# Shaping a minibinder against an archaeal tetratricopeptide repeat protein

The target is a tetratricopeptide repeat protein from Archaea.

Target sequence: MTGLFGKKSNKKESSVRNQMKELRKLVKDKQYDKAIKVGDGILRKTPHNHDVHFIIGGIYYMRGKLKTALIHFDEALKIGEYDPDVLLLKANAHFKLGQIKDSIASCEKLKEIDPKNKSLKELESKIQQRNKN

Starting binder: MDIEEMVEMLEDSRDKLPPEERLELIDELIEALEKEVKKNRKSNDSKNKKSNKRLLRILRILYELRYEYRKMAGDDGFDPDDVVEEMLGFDDQ

This is the structural model for those sequences.
């Protein structure tokens, strides 16, 4: 199969691209239940789609479904291991769950690529306040 | 295909491909670079440590470009910063 650098798309890629446009519109319009349904459909075709996992994980994060969000964030990181947005959300989700070691691990990975990230510094401060003993 | 060839293809595509297809090229290059960083991190060689510092700087640039192209690809307004901002926004009481 020709990779993306072959500059050709096949029918499957064109269909996913159209569904991604629909997904993005639903998220913009805050139609999150519909967005999850469309996203699930994309994942049946491309189970490791980074952007879909990021978006769906974000929706679950906003709904307080942090464990479900982390499943999606972990899938997103399989391809974009150093994605700063996903790492930050993962670190915050772990922090909110009281999983401080996992939060620190995500912060350390984010620090490797973006050490001056303001949200990272804020989270690290919160973690240090918890770890004062 | 090696990283140098992928970068050349990305630069050659600047005015020839729509933003969503350029985003796909950026994602493939990111994947390739991250595999190299992971490989080098398992080494105790100081040369690989300095090489990883360069690779991580390139990755940062690619993720910034990825943000720009994702924005262009979502003409009806999916903006990853808006999604992240909402997800990291105000604490509910």
């Amino acid at each position: 199969m020709t990779g993306l650098f072959g500059k050709k798309s096949n029918k499957k890629e064109s269909s996913v691209r159209n569904q991604m446009k629909e997904l993005r519109k639903l998220v913009k319009d805050k139609q999150y239940d519909k967005a999850i349904k469309v996203g699930d459909g994309i994942l049946r075709k491309t189970p490791h789609n980074h952007d879909v996992h990021f978006i769906i994980g974000g929706i679950y994060y906003m709904r307080g479904k942090l464990k479900t969000a982390l499943i999606h964030f972990d899938e997103a990181l399989k391809i974009g291991e150093y994605d700063p947005d996903v790492l930050l959300l993962k670190a915050n989700a772990h922090f909110k769950l009281g999983q401080i070691k996992d939060s620190i691990a995500s912060c350390e990975k984010l620090k490797e690529i973006d050490p001056k990230n303001k949200s990272l510094k804020e989270l690290e401060s919160k973690i240090q306040q918890r770890n004062k003993n | 295909m090696d990283i140098e060839e992928m970068v050349e293809m990305l630069e050659d595509s600047r005015d020839k491909l729509p933003p969503e297809e350029r985003l796909e090229l950026i994602d493939e290059l990111i994947e390739a670079l991250e595999k190299e960083v992971k490989k080098n991190r398992k080494s105790n060689d100081s040369k690989n440590k300095k090489s990883n510092k360069r690779l991580l700087r390139i990755l940062r640039i690619l993720y910034e470009l990825r943000y720009e192209y994702r924005k262009m690809a979502g003409d009806d307004g999916f903006d990853p910063d808006d999604v992240v901002e909402e997800m990291l926004g105000f604490d509910d009481q």

Every structure and change in binding here is computed, not measured.

## Helix 3 and the following loop

Problem: In what direction, if any, would L56F/R60K move predicted binding?

Solution: Upward, so this variant becomes the template for further substitutions. On binder helix 3, F56 keeps leucine's contacts with target Y82 and E112 and adds I113. K60 lets go of I113 but still pairs with target D114. The ring may cover this patch better, though the pose also shifts.

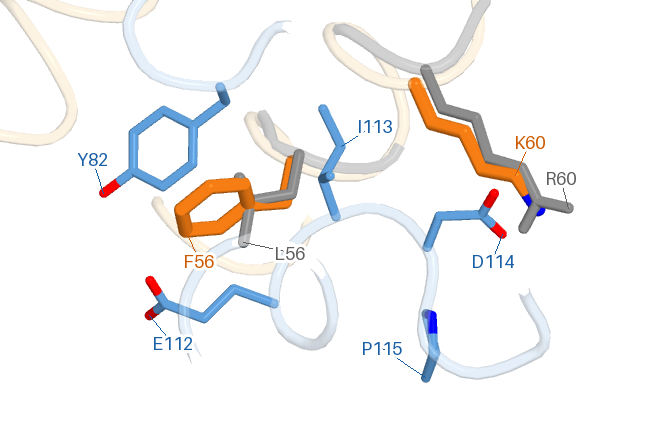
L56F/R60K beside target Y82, E112, I113 and D114, with old side chains gray, new ones orange and target residues blue. These views use one predicted model apiece and draw its polar contacts as dashes; the description keeps to bonds found in a majority of the models.

Problem: Gain, loss or no change from D75L/F78M?

Solution: A predicted loss. In the binder's loop, L75 reaches target R24, while M78 picks up target V27 but abandons F54 and M62. Flexible methionine may fill this greasy surface less well than a ring.

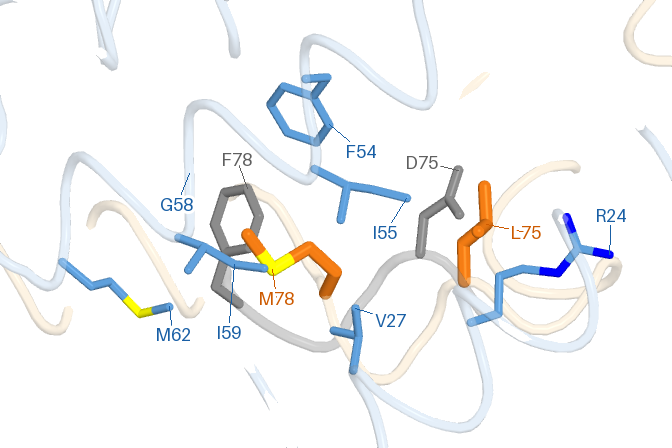
D75L/F78M near target R24, V27, F54 and I55.

Problem: Is K60M/D75M bad news for binding?

Solution: Yes, predicted binding suffers. M60 lies against target P84, I113 and D114, and M75 meets target R24 and I55. That extra contact apparently cannot repay the lost salt bridge to D114.

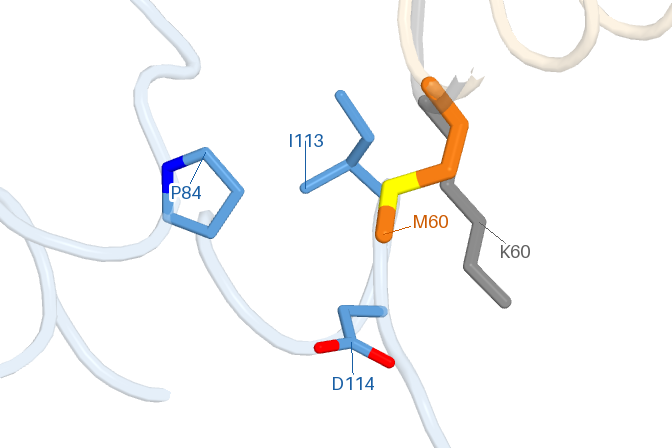
K60M beside target P84, I113 and D114.

Problem: Which way, if any, would L59I/P80S move binding?

Solution: Downward, the prediction says. I59 sits closer against target I113, but S80 in binder helix 4 keeps only target F54 of proline's partners, losing D85. Binder E21 also loses its salt bridge to target R17. Giving up proline's rigidity may contribute.

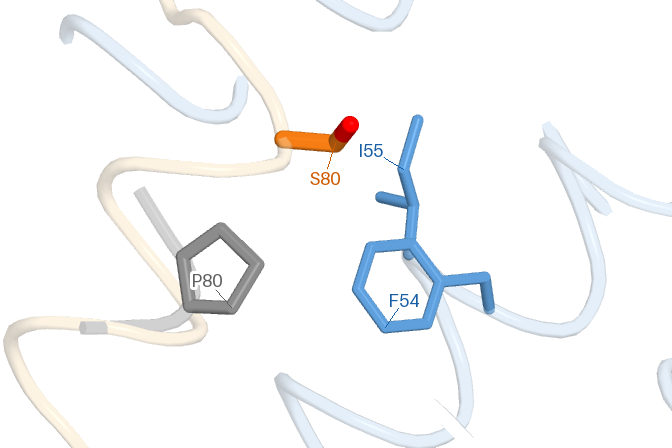
P80S near target F54 and I55, with the old binder laid onto the new pose.

## Across helices 2, 3 and 4

Problem: Gain, loss or no change from E20K/F56W/D81E/V84L?

Solution: A large predicted loss, with no reliable pose. Binder E20 and D81 were peripheral, F56 rested on target Y82, E112 and I113, and V84 on target L88. Larger side chains might crowd those sites, and K20 might repel target K21 and R24.

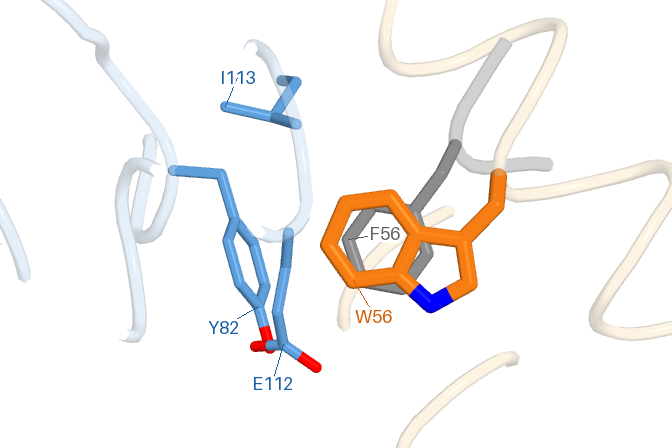
F56W beside target Y82, E112 and I113, laid onto the earlier design's pose.

Problem: Does Y63E/R66T spell trouble for binding?

Solution: Yes, predicted binding falls sharply and the placement becomes uncertain. Binder Y63 hydrogen-bonded to the backbone of target G80 and D83 while covering Y82, P84 and I113; R66 paired with target D51. Both anchors go, and glutamate probably suits this acidic neighborhood poorly.

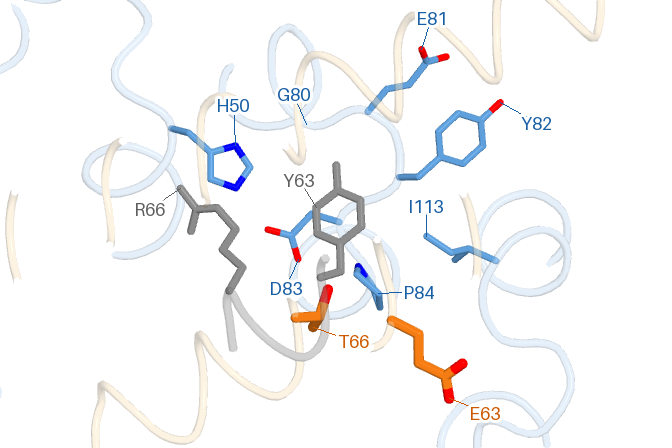
Y63E/R66T near target H50, G80, Y82 and D83, laid onto the earlier design's pose.

Problem: In what direction, if any, would E34D/V84Y move binding?

Solution: Downward, by prediction. On binder helix 2, E34 hydrogen-bonded to the backbone of target G80, E81 and Y82. D34 seems too short, losing Y82. Meanwhile binder Y84 trades target L88 for F54, and the pose shifts.

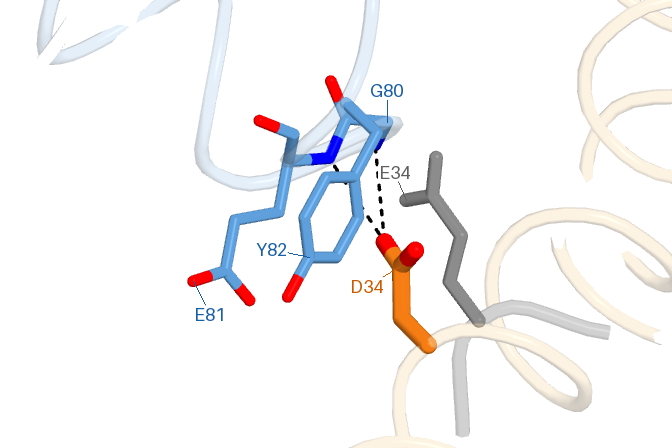
E34D beside target G80, E81 and Y82.

## The hydrophobic patch around target F54

Problem: Gain, loss or no change from F78V/V83A?

Solution: A computed loss. Binder V78 leaves target F54, I55, G58 and M62 for K28, A83 loses valine's contact with target Y61, and the binder repositions. Shrinking both side chains probably leaves this nonpolar surface underfilled.

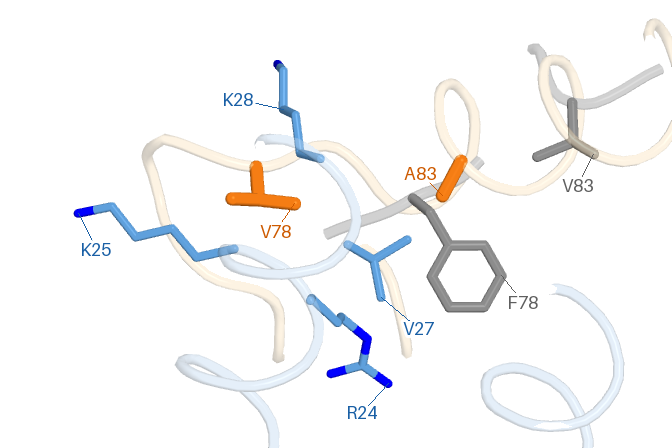
F78V/V83A near target R24, V27 and K28, with the old binder laid onto the new pose.

Problem: Is R70I/V83F bad news for binding?

Solution: No, predicted binding rises greatly, and this becomes the template. Binder I70 gives up arginine's salt bridges to target D51, D83 and D85. As the pose shifts, binder F83 leaves target Y61 and settles against V27, F54, I55 and G58. Burying that ring plausibly outweighs the lost charge pairs, though neither substitution is tested alone.

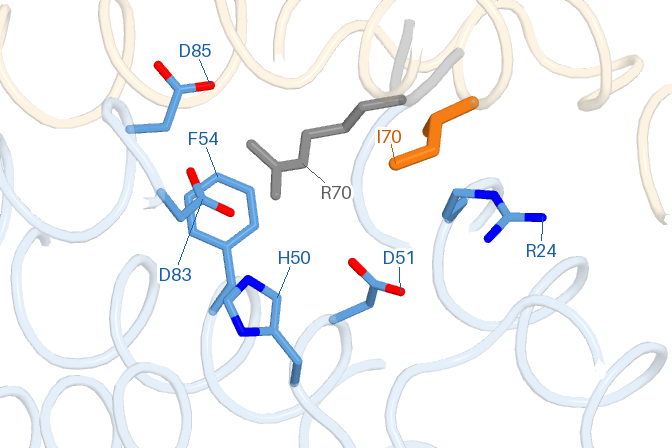
R70I among target R24, D51, F54, D83 and D85.

Problem: Which way, if any, would E34H/R66F/F83Y/F90W move binding?

Solution: Steeply downward in the prediction, which finds no dependable pose. The variant replaces binder E34, which gripped the target backbone, and R66, which paired with target D51. It also brings a hydroxyl to the ring facing target F54 and enlarges the one beside M62. Any of these could hurt.

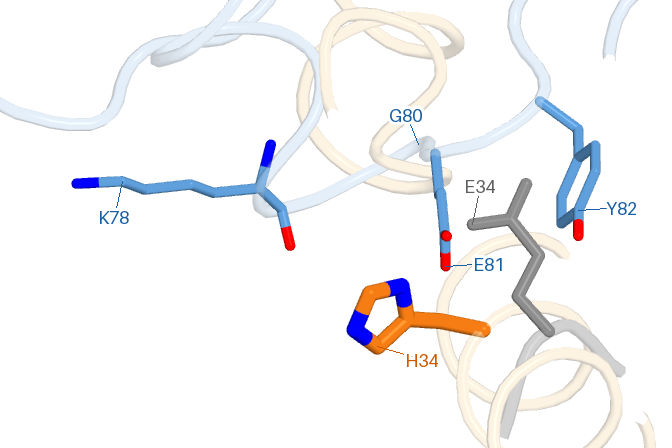
E34H near target G80, E81 and Y82, laid onto the earlier design's pose.

## Target loop 79–83 and the helix 4 face

Problem: Gain, loss or no change from Y63F/P80L?

Solution: A modelled loss. Binder F63 keeps tyrosine's packing but cannot hydrogen-bond to the backbone of target G80 and D83. L80 touches target F54 as proline did. The missing hydroxyl is a likely cause, although binder F78 and F83 also lose some hydrophobic contact.

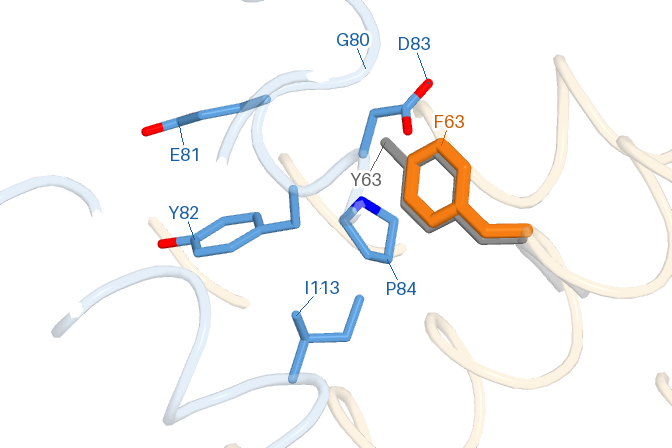
Y63F beside target G80, Y82, D83, P84 and I113.

Problem: Does S43E/M87V spell trouble for binding?

Solution: No, the predicted news is neutral, and the template stays. Binder position 43 remains out of steady contact. V87 keeps target G58 and M62 and adds Y61 and L89, suggesting that this site accepts either nonpolar side chain.

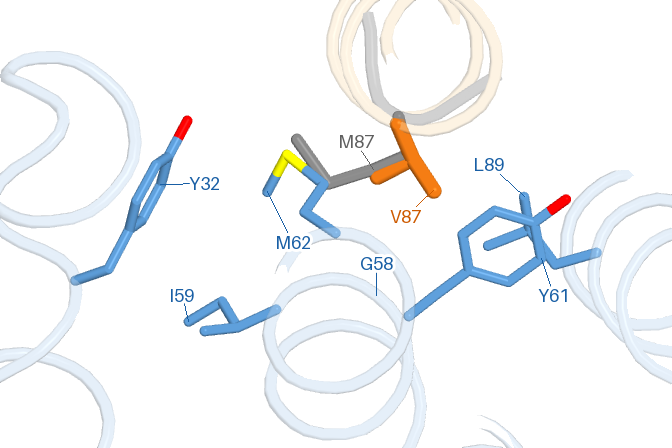
M87V among target G58, Y61, M62 and L89.

Problem: In what direction, if any, would Y63L/I70E/G77M/F83W move binding?

Solution: Far downward, as computed. Binder L63 loses the backbone hydrogen bonds and only grazes tyrosine's old site. E70 pairs with target R24 but sits near acidic D51. M77 reaches target K28, and W83 adds target Y32 and I59, yet these gains seemingly cannot compensate.

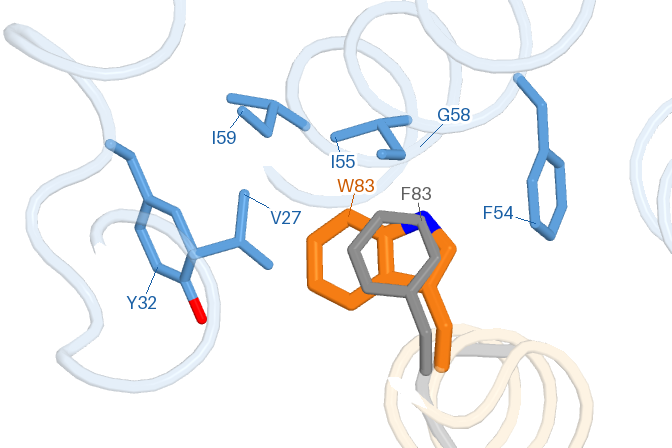
F83W among target V27, Y32, F54, I55, G58 and I59.

## Charged and polar contacts

Problem: Gain, loss or no change from R41K/I58M/Y67K/D76S?

Solution: A predicted gain, carried forward as the template. Binder K41 preserves arginine's bonds to target Y82 and E112, and M58 makes no steady contact. S76 keeps target K25 but releases K28. K67 exchanges tyrosine's hydrogen bonds to target D83 and D85 for a salt bridge with D85, a plausible but unisolated source of improvement.

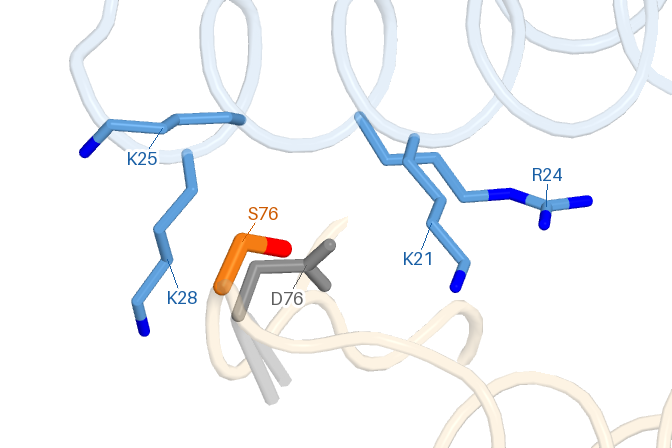
D76S near target K21, R24, K25 and K28.

Problem: Is E34R/F56I/K60F/K67M bad news for binding?

Solution: Yes, predicted binding suffers badly. Binder R34 pairs with target E81 but loses the backbone bonds to E81 and Y82, while I56 keeps its neighbors. F60 and M67 erase salt bridges to target D114 and D85, and binder Y63 loses its backbone bonds. Those polar losses together may explain the drop.

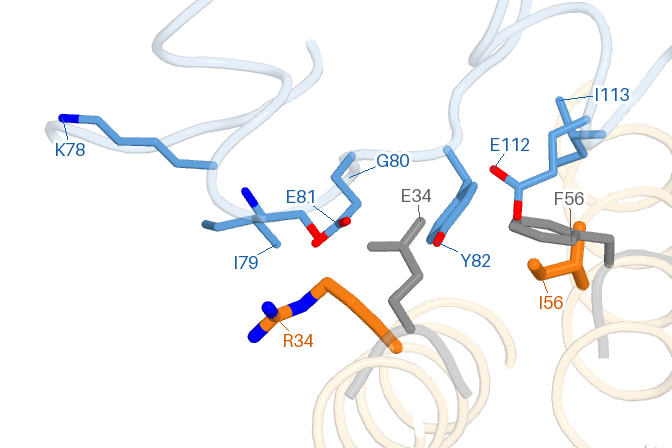
E34R/F56I beside target I79, E81, Y82, E112 and I113.

Problem: Which way, if any, would Y63V/F83S move binding?

Solution: Downward, the model suggests. Binder V63 retains only target P84, without hydrogen bonds, and S83 merely brushes target V27. Both seem too small to cover what the rings did.

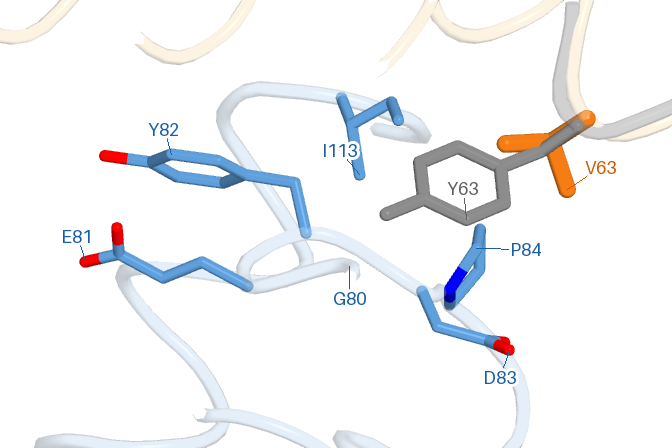
Y63V near target G80, Y82, D83 and P84.

Problem: Gain, loss or no change from E34W/E86Y?

Solution: A predicted loss. Binder W34 touches target E81 and Y82 and hydrogen-bonds to E81, but loses glutamate's backbone grip. Y86 leans on target K30 where glutamate formed a salt bridge. Bulk appears a poor exchange for these polar pairings.

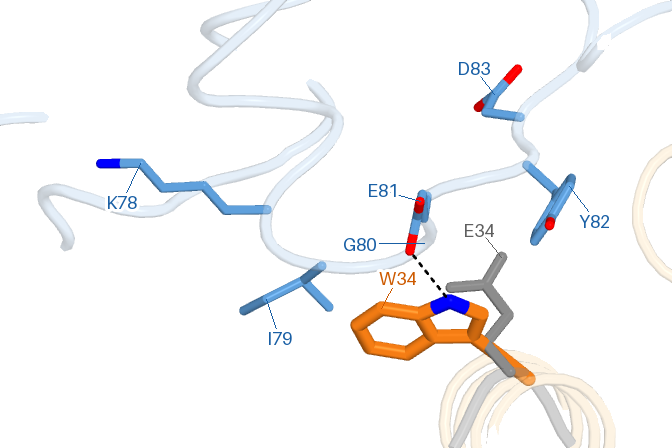
E34W beside target G80, E81 and Y82.

Problem: Does K38R/Q93E spell trouble for binding?

Solution: No, predicted binding stays about level, and the template is kept. Binder R38 forms a salt bridge with target E81, which lysine hardly reached, while position 93 remains out of steady contact. The contacts don't explain why the new pair earns nothing.

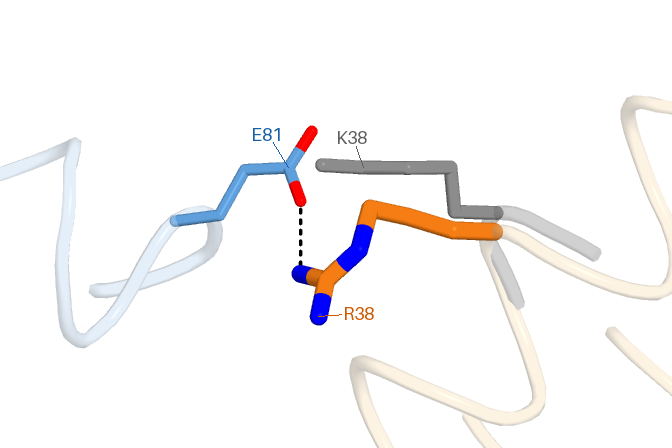
K38R beside target E81.

## What this target wants

The best design carries R41K/L56F/I58M/R60K/Y67K/R70I/D76S/V83F. It is predicted to bind far better than the start, with a confidently modelled interface.

Final binder: MDIEEMVEMLEDSRDKLPPEERLELIDELIEALEKEVKKNKKSNDSKNKKSNKRLFRMLKILYELRKEYIKMAGDSGFDPDDFVEEMLGFDDQ

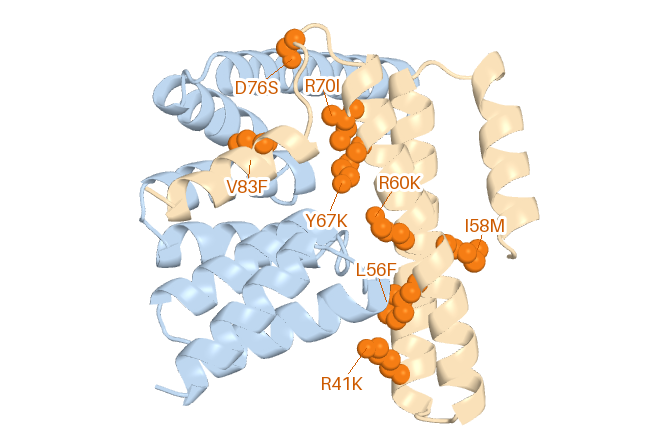
The final complex, with the target pale blue, the binder pale orange and side chains that differ from the start as orange spheres.

Every variant combines substitutions, so individual preferences are inferences. The predictions favor phenylalanine at binder positions 78 and 83, covering the patch around target V27, F54 and I55, and at 56, against target Y82 and I113. Methionine or valine serves at binder 87.

At the target's G80–D83 loop, they favor binder E34 and Y63, which supply both packing and backbone hydrogen bonds. Every variant replacing either fares worse. Around these anchors they favor complementary charges: binder K41, K60, R66 and K67 facing target E112, D114, D51 and D85, and binder E86 facing target K30.

The predictions discourage shrinking the aromatic anchors or trading those salt bridges for bulk, and variants with larger rings at 56 or 83 also fare poorly. Not every charge pair matters, though: the design improves with isoleucine replacing binder R70, and a new salt bridge from position 38 brings no predicted benefit.